The target is the N-terminal Ras-GEF domain of human Rap guanine nucleotide exchange factor 3.

Target sequence: NRYTVMSGTPEKILELLLEAMGPDSSAHDPTETFLSDFLLTHRVFMPSAQLCAALLHHFHVEPAGGSEQERSTYVCNKRQQILRLVSQWVALYGSMLHTDPVATSFLQKLSDLVGRDTRLSNLLREQWPERRRCH

Starting nanobody, numbered sequentially along the chain: DVQLVESGGGLVQAGGSLRLSCAASGFTFSNFSMYWGRQAPGKGREWVSGISSDGGATAYASSVKGRFTISRDNAKNTLYLQMNNLKPEDTALYYCARSPSYYDGGYYGAEEHWGQGTQVTVSS

Folding the sequences together gives this model.
């Protein structure tokens, strides 16, 4: 009984998850079960290529209105939540993702996008595939 | 300015039902996803159920699946939690929460906000 029951389109479920995730990466985050259950089950309803595309879209969303502070807060929060999701995704499926060219390309794009932001880079660095090298 | 007021709690026998309401004001309710959480005595906060801003997606903790139903009425700025087949382990302070982001023709950052809660006590 340690799983989340989800209903809706894949895109709406991802949207709900991202909106629910706070900026806090603590183990106390009440949405942690939702996140882990999404990642464990996503391949049933949202193939990895679709997940990569949706995450990249959300990473680039620019708010249309609001104050400068509200827009900045939204972008910062959204990007942190995407990186937290990706970090856990890589932890769960790392070896499999290394062999998927779509996932590898996505992860490289994400690394490039966050390269100068120390806080975002730190979120990726611990879970970035150590096995990007081919043997 | 932002207000979330929960109601509908009370004392109920195991197997019984309650319907919780969360009245929202001070913000555009229909732009936010919303959540119910609960806090049992001596425990941390536990996420219970969430619903997207338009109601098109819902999620439930497995401990309440099939017994609880989240819904919202955007015209009335009200979030609901229908709780059926209540068990003593459901005893907790139940609170609604607004997500830290919202949508209104674009996406906006917002402070997460919590109501004060309504007590639900389920007797054996």
């Amino acid at each position: 009984n340690r799983y989340t029951v989800m209903s809706g389109t894949p895109e709406k479920i991802l949207e709900l998850l991202l909106e629910a995730m706070g900026p806090d990466s603590s183990a106390h985050d009440p949405t942690e079960t939702f996140l882990s259950d999404f990642l464990l089950t996503h391949r049933v309803f949202m193939p990895s290529a679709q997940l990569c595309a949706a995450l990249l879209h959300h990473f680039h969303v620019e708010p249309a209105g609001g104050s400068e502070q509200e827009r900045s807060t939204y972008v910062c929060n959204k990007r942190q939540q995407i990186l937290r999701l990706v970090s856990q995704w890589v932890a769960l499926y790392g070896s499999m993702l290394h062999t998927d060219p779509v996932a590898t390309s996505f992860l490289q794009k994400l690394s490039d996008l966050v390269g100068r932001d120390t806080r975002l880079s730190n979120l990726l660095r611990e879970q970035w595939p150590e096995r990007r090298r081919c043997h | 300015d932002v207000q979330l007021v929960e109601s509908g709690g009370g004392l109920v026998q195991a197997g019984g039902s309650l319907r919780l309401s969360c009245a929202a004001s001070g913000f555009t309710f229909s732009n936010f996803s919303m959540y119910w959480g609960r806090q049992a005595p001596g425990k941390g906060r536990e996420w219970v159920s969430g619903i997207s801003s338009d109601g098109g997606a819902t999620a439930y903790a497995s401990s309440v699946k099939g017994r609880f139903t989240i819904s919202r009425d955007n015209a009335k700025n009200t979030l609901y939690l229908q709780m059926n087949n209540l068990k003593p382990e459901d005893t907790a302070l139940y609170y609604c929460a607004r997500s830290p982001s919202y949508y209104d023709g674009g996406y906006y950052g917002a402070e997460e906000h919590w109501g004060q809660g309504t007590q639900v006590t389920v007797s054996s």

All structures and binding effects described here were predicted by computation, and none was measured.

Trial 1 made the change Y108L in the binder's CDR3, where Tyr108 lay against target Gly65 and Gly66. With Y108L applied, predicted binding was maintained, and the starting design stayed on as the incumbent. The variant could not be placed reliably on the target, so its contacts offered no explanation.

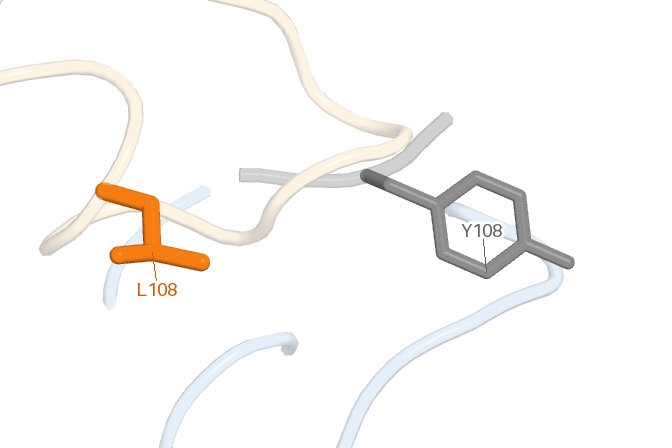
Y108L, with the old binder laid onto the new pose, the old side chain gray and the new one orange; target residues, blue in other close-ups, are too distant to be drawn. In every panel, a dashed line is a polar contact in that particular model; only those that persist from model to model count as bonds in the text.

Trial 2 tested S33T in CDR1, where Ser33 touched and hydrogen-bonded to target Glu19. Under S33T, the computed affinity moved downward, and no dependable pose emerged. Threonine retains a hydroxyl, so its added methyl may have crowded the site or turned that hydroxyl away from the carboxylate.

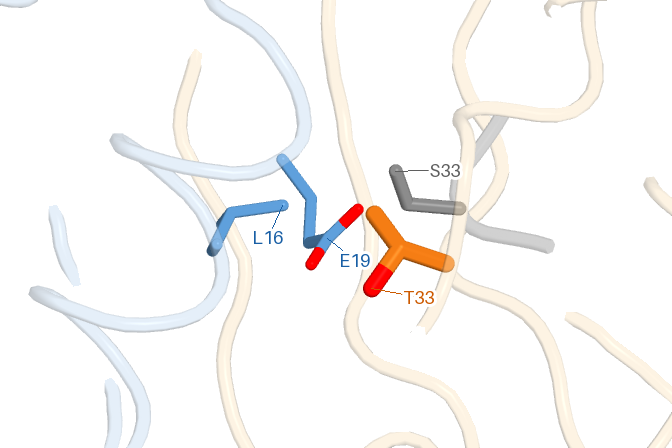
S33T beside target Leu16 and Glu19.

Trial 3 introduced Y35L at a CDR1 position with no consistent target contact. The modelled association seemed to hold, and the incumbent was kept. In a shifted pose, Leu35 grazed target Ala20, binder Ser99 and Ser101 hydrogen-bonded to the backbone of target Glu19, and binder Pro100 met target Pro23, all without net benefit.

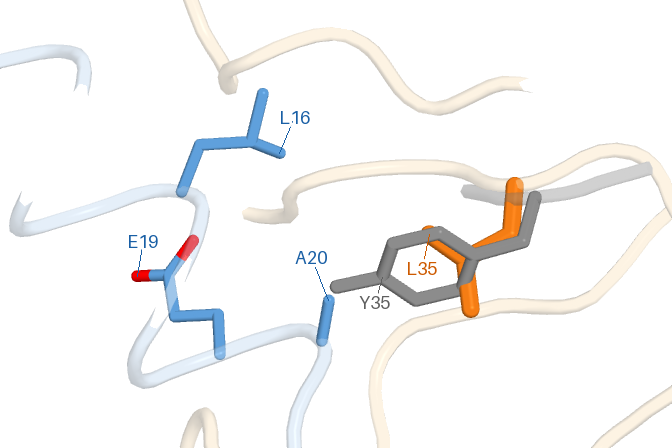
Y35L with target Leu16, Glu19 and Ala20.

Trial 4 was A57S in CDR2, where Ala57 rested against Lys12 and Ile13 of the target. The predicted consequence for complex formation was a loss. No pose was trustworthy, but a hydroxyl may be poorly suited to a spot lined by the aliphatic parts of those side chains.

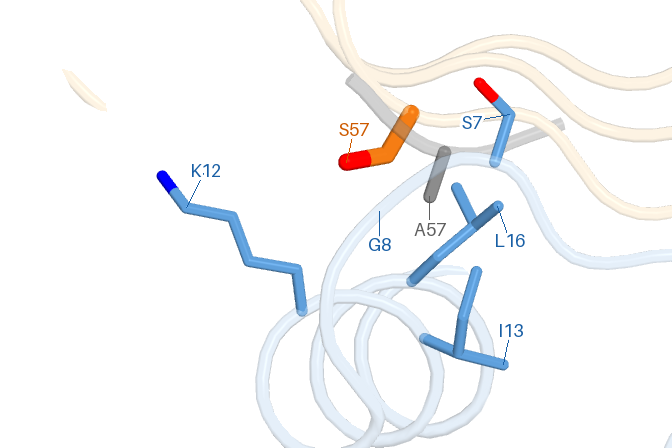
A57S among target Ser7, Gly8, Lys12, Ile13 and Leu16.

Trial 5 applied S99R in CDR3, where Ser99 sat against target Glu19. The variant's predicted engagement with the target faded, and its placement was uncertain. Although arginine can pair with glutamate, this position perhaps could not accommodate so long a charged side chain.

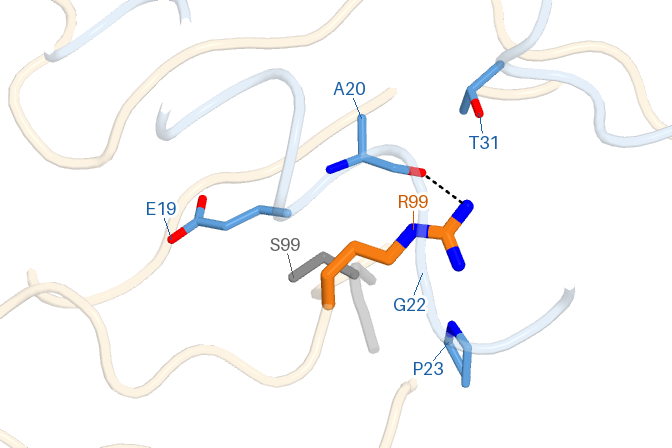
S99R with target Glu19, Ala20, Gly22, Pro23 and Thr31.

Trial 6 combined I51L+T58I+S99H. In CDR2, Ile51 brushed target Leu16 and Thr58 shared a backbone hydrogen bond with target Ser7, while Ser99 in CDR3 touched target Glu19. Together, the changes were predicted to leave the binder binding about as tightly, and they were not kept. Leu51 and Ile58 preserved the old contacts, and His99 reached target Glu19, Ala20 and His28. The pose shifted, with binder Tyr102 gaining a hydrogen bond to target Glu15 and binder Trp47 losing its packing against target Pro30. Gains and losses may have cancelled.

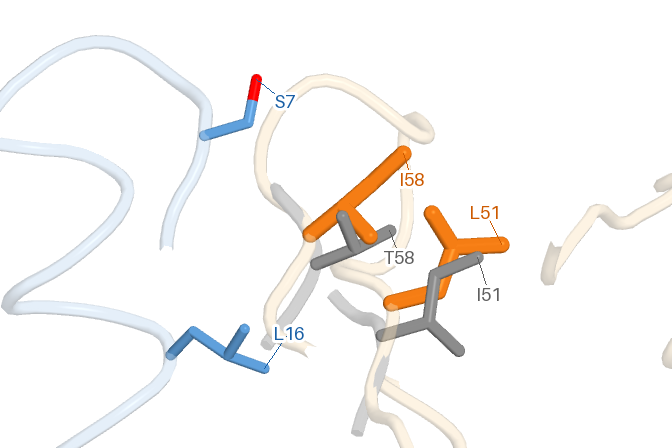
T58I and I51L with target Ser7 and Leu16.

Trial 7 put A57D at the CDR2 alanine that touched target Lys12 and Ile13. With A57D applied, predicted binding was reduced, and the complex had no reliable geometry. The nearby target lysine presumably could not repay the cost of stripping water from a carboxylate in a close, partly nonpolar contact.

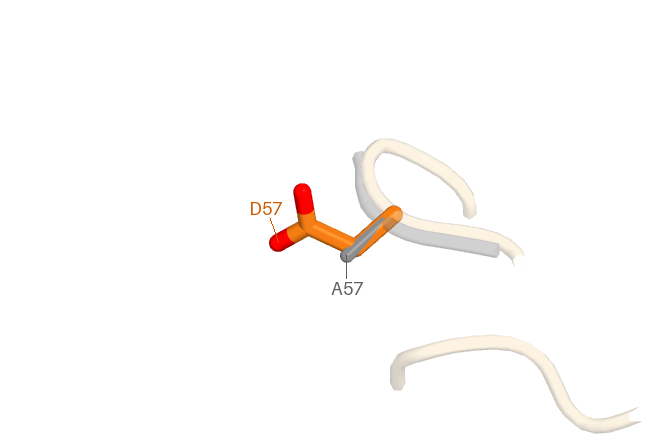
A57D, with the old binder laid onto the new pose and no target residue near enough to draw.

Trial 8 tested G109V at a CDR3 glycine that had no stable partner on the target. The computed affinity did not move appreciably, so the incumbent stood. Val109 lay against target Pro63, Gly65, Glu70 and Arg71, but the pose shifted. Binder Ser99 lost its packing against target Glu19, and binder Lys65 approached the similarly charged target Arg2, which may have offset the new contacts.

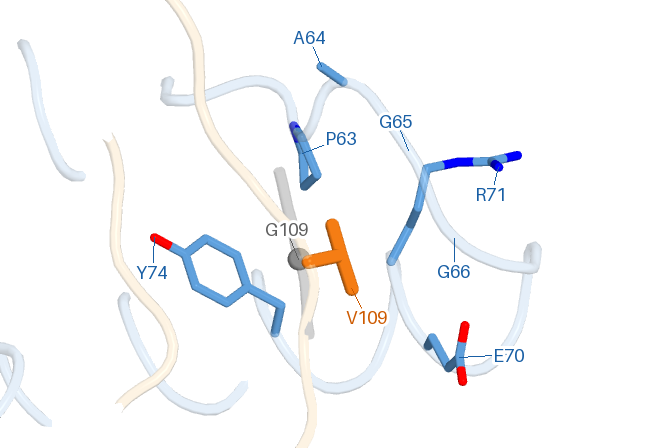
G109V near target Pro63, Gly65, Glu70 and Arg71, with the old binder laid onto the new pose.

Trial 9 made S101A+Y103R+E112K in CDR3. Ser101 only skimmed target Glu19 and Tyr74, while Tyr103 and Glu112 had no lasting contact. The modelled association seemed to improve, and this variant became the incumbent. Ala101 kept the faint contacts and Arg103 found no steady partner, but Lys112 hydrogen-bonded to the backbone of target Ala20 and touched target Gly22. Binder Trp47 also gained a backbone hydrogen bond with target Pro30. A lysine plausibly suited this acidic neighborhood better than a glutamate, though this trial alone could not apportion the credit.

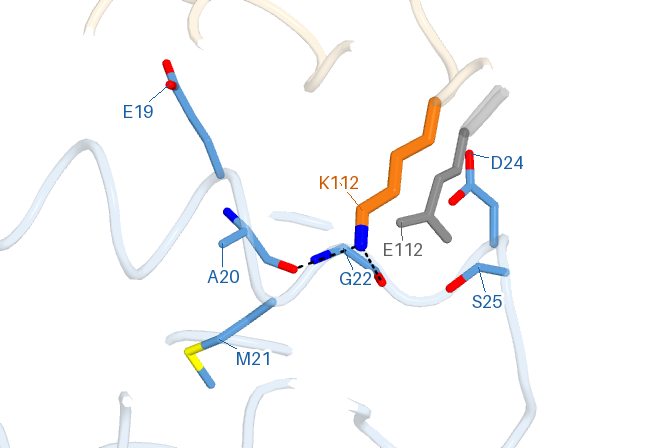
E112K beside target Glu19, Ala20, Gly22 and Asp24.

Trial 10 introduced S99L at the CDR3 serine lying against target Glu19. For complex formation, the predicted consequence was a gain, and the change was carried forward. Leu99 covered both Glu19 and Ala20 on the target helix, although binder Lys112 drew away from target Gly22. Leucine probably supplied useful nonpolar surface without the length and charge of arginine.

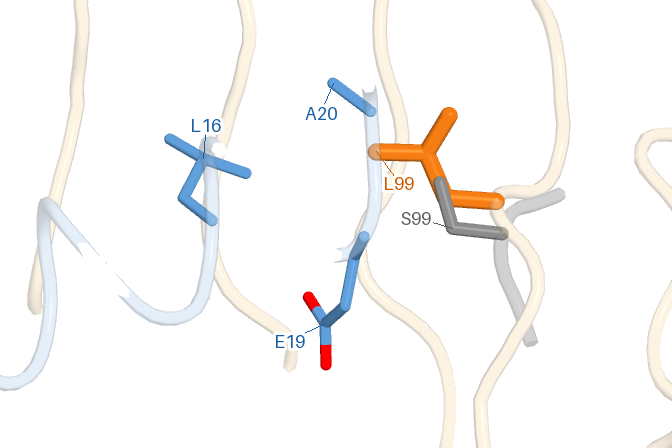
S99L with target Leu16, Glu19 and Ala20.

Trial 11 was Y107R in CDR3, where the incumbent's Tyr107 leaned on target Glu70. The variant's engagement was predicted to fade. Arg107 made no persistent contact, even with that glutamate. New hydrogen bonds appeared elsewhere in CDR3, but binder Trp47 lost its packing against target Thr31. The lost aromatic contacts may have outweighed those bonds.

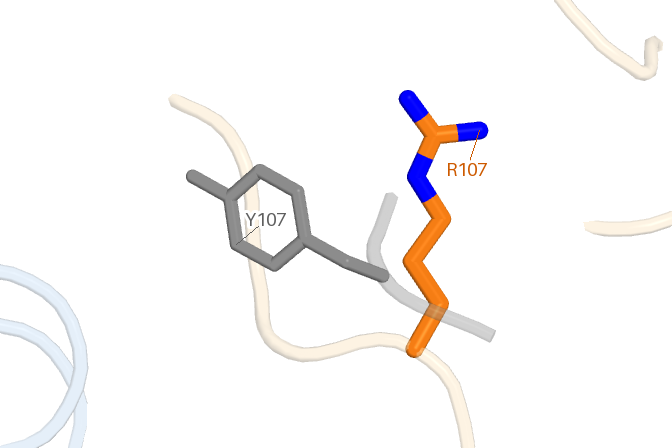
Y107R, with the old binder laid onto the new pose and no target residue within drawing range.

Trial 12 applied S33T to the current incumbent, whose CDR1 Ser33 still hydrogen-bonded to target Glu19. By prediction, it left the binder binding far less tightly. Again no reliable pose was found, and the same direction of effect in both backgrounds suggested that this site had little room for a branched side chain.

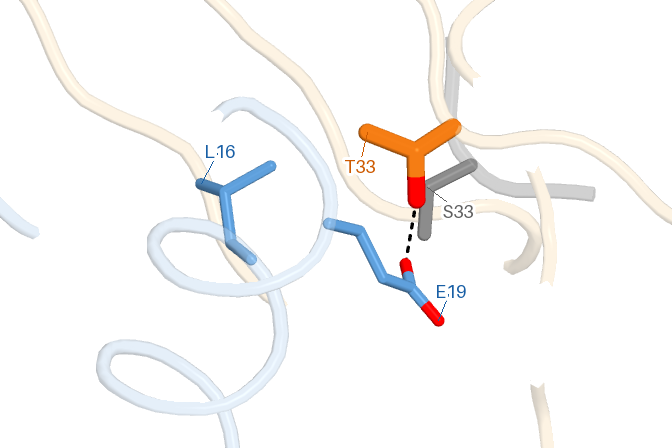
S33T with target Leu16 and Glu19.

Trial 13 tested K112N, replacing the CDR3 lysine that bonded to the backbone of target Ala20. With K112N applied, computed binding was reduced. Asn112 had no steady contact, probably because it was too short. Binder Tyr102 moved from target Tyr74 to His58, and binder Lys65 gained a hydrogen bond to target Tyr3. This supported a contribution from Lys112, while leaving its companion changes from trial 9 untested individually.

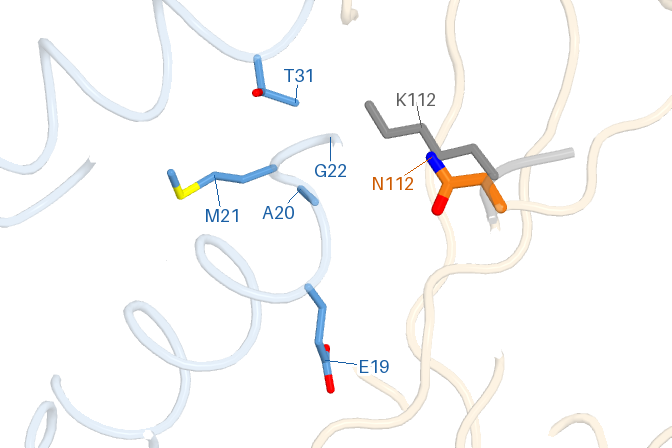
K112N with target Glu19, Ala20, Gly22 and Thr31.

Trial 14 made Y102L in CDR3, where Tyr102 rested on target Tyr74. Under Y102L, the expected affinity stayed about level, and the tyrosine was retained. Leu102 nestled among target Leu18, Glu19, Tyr74 and Lys78, and its backbone hydrogen-bonded to that glutamate and lysine. Binder Tyr35 gained packing while binder Trp47 lost some. A sizeable aliphatic group apparently could stand in for the ring.

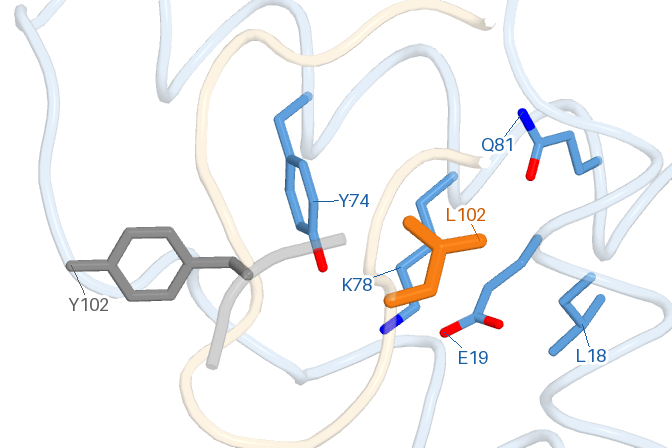
Y102L among target Leu18, Glu19, Tyr74 and Lys78, with the old binder laid onto the new pose.

Trial 15 introduced G50F in CDR2, where Gly50 made only glancing contact with target Leu16. The modelled association seemed to deteriorate sharply, and no convincing pose remained. The glycine may have been what let the surfaces approach closely, leaving no space for a phenyl ring.

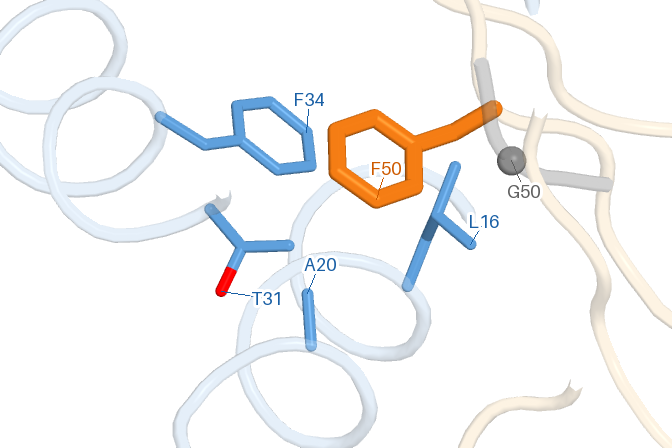
G50F with target Leu16, Ala20, Thr31 and Phe34.

Trial 16 was T58Y in CDR2, where the main chain of Thr58 hydrogen-bonded to that of target Ser7. The computed result was a gain in complex formation, making this the incumbent. Tyr58 kept the backbone bond and added packing and further hydrogen bonding to the same serine. Binder Ala59 picked up target Met6, while binder Trp47 lost packing against target Thr4 and Pro30. The tyrosine likely reinforced the pairing with the target strand through contacts that isoleucine had not made in trial 6.

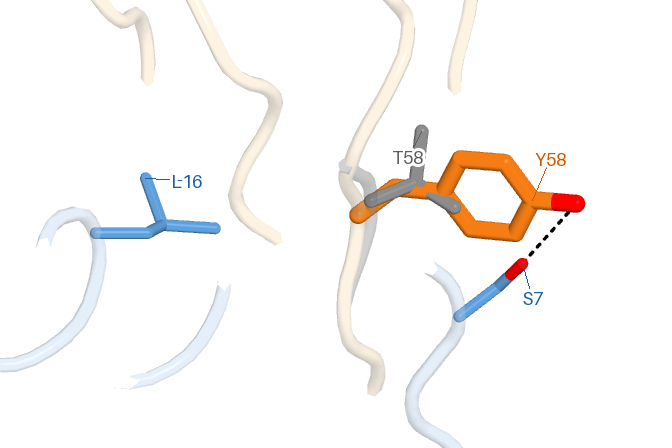
T58Y beside target Ser7 and Leu16.

Trial 17 tested F32Y at a CDR1 position without regular target contact. The variant's predicted engagement intensified, and it replaced the incumbent. Tyr32 had no steady contact either, although the backbone of binder Ala101 gained a hydrogen bond to target Tyr74. An indirect effect on CDR3 was possible, but local contacts did not explain the gain.

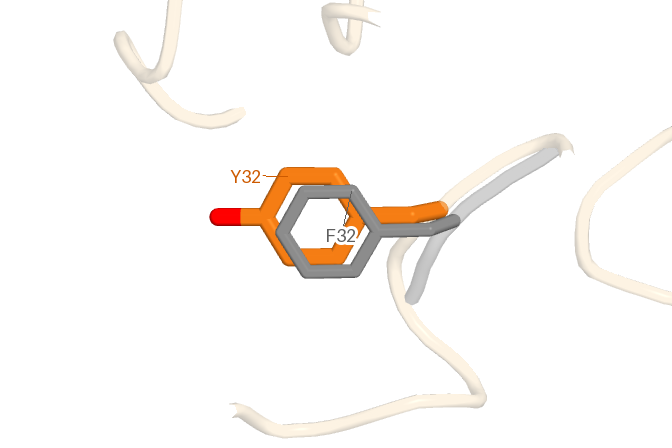
F32Y, with no target residue close enough to show.

Trial 18 made Y102Q in CDR3. By then Tyr102 lay among target Leu18, Glu19, Tyr74 and Lys78, with its backbone bonded to the glutamate and lysine. The change was predicted to leave the binder binding less tightly. Gln102 hydrogen-bonded to target Tyr74 and Lys78 but packed only against the former. Binder Tyr58 and Ala101 lost hydrogen bonds, and binder Arg103 neared the like-charged target Lys12, although binder Arg45 formed a salt bridge with target Asp24. Given that leucine had been tolerated, the position probably needed hydrophobic bulk.

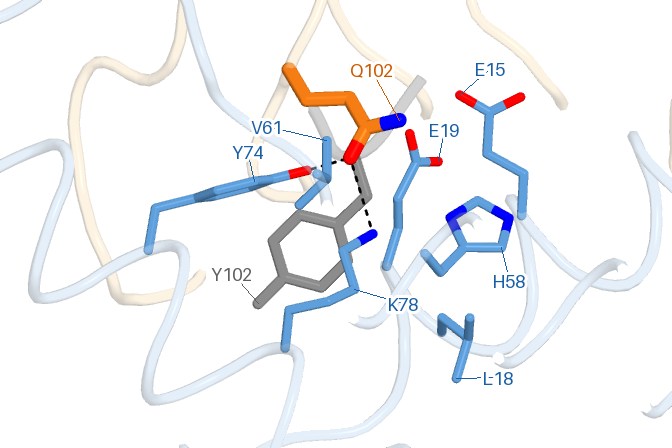
Y102Q with target Leu18, Glu19, Tyr74 and Lys78.

Trial 19 applied A57Y in CDR2, where Ala57 touched target Lys12. With A57Y applied, predicted binding was greatly reduced, and the binder could not be positioned with confidence. Serine, aspartate and tyrosine are all larger and more polar than alanine, so size, polarity or both may have been responsible.

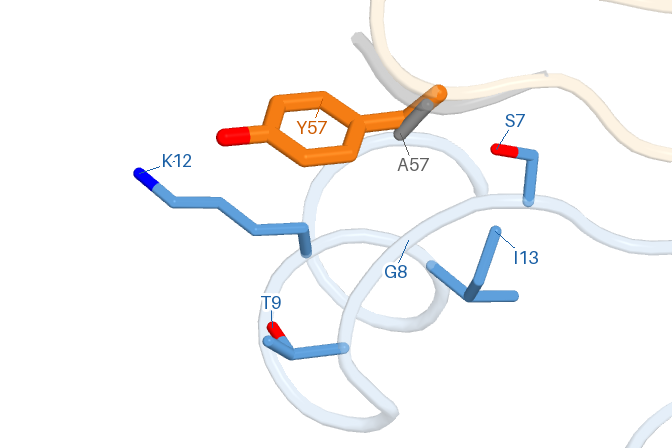
A57Y among target Ser7, Gly8, Thr9, Lys12 and Ile13.

The best design overall was the incumbent from trial 17, carrying F32Y+T58Y+S99L+S101A+Y103R+E112K. Its predicted binding was far better than that of the starting nanobody, and its interface was modelled with confidence.

Final sequence: DVQLVESGGGLVQAGGSLRLSCAASGFTFSNYSMYWGRQAPGKGREWVSGISSDGGAYAYASSVKGRFTISRDNAKNTLYLQMNNLKPEDTALYYCARLPAYRDGGYYGAEKHWGQGTQVTVSS

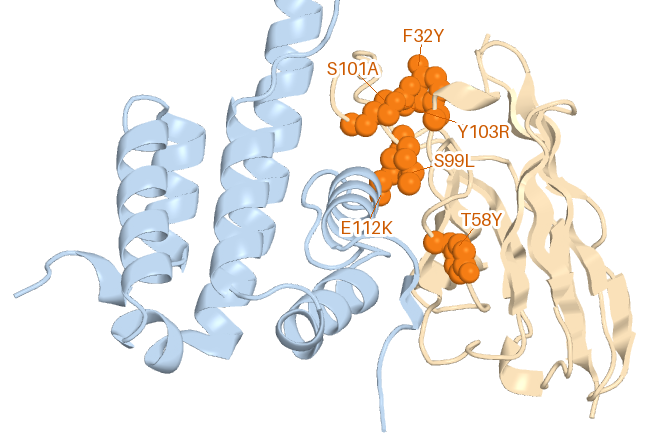
The whole final complex, with the target pale blue, the binder pale orange and the side chains that differ from the start as orange spheres.

The predictions favored a binder that closely surrounded target Glu19 and Ala20. On the binder, that meant a small, unbranched hydrogen-bond donor at Ser33, a medium-sized nonpolar side chain at Leu99, and a long donor at Lys112 to reach the target backbone. Binder position 102 did best with tyrosine or leucine, bridging target Leu18 and Glu19 on one helix and Tyr74 and Lys78 on another.

The favored interface also paired the backbones of binder Tyr58 and Tyr60 with target Ser7 and Val5, with the Tyr58 side chain adding its own contacts. Binder Trp47 and Ala59 lay against target Phe34, though neither was varied. Tyrosine was preferred to phenylalanine at binder position 32 and to arginine at 107, although neither position had a steady contact in the final model.

The predictions argued most strongly against large rings at binder Gly50 and Ala57 and against branching at Ser33. They also disfavored small polar replacements for binder Ala57 and glutamine at 102. Placing a charge near an opposite charge on the target was not enough, as S99R, A57D and Y107R showed, and extra contacts that came with a shifted pose brought no clear predicted gain.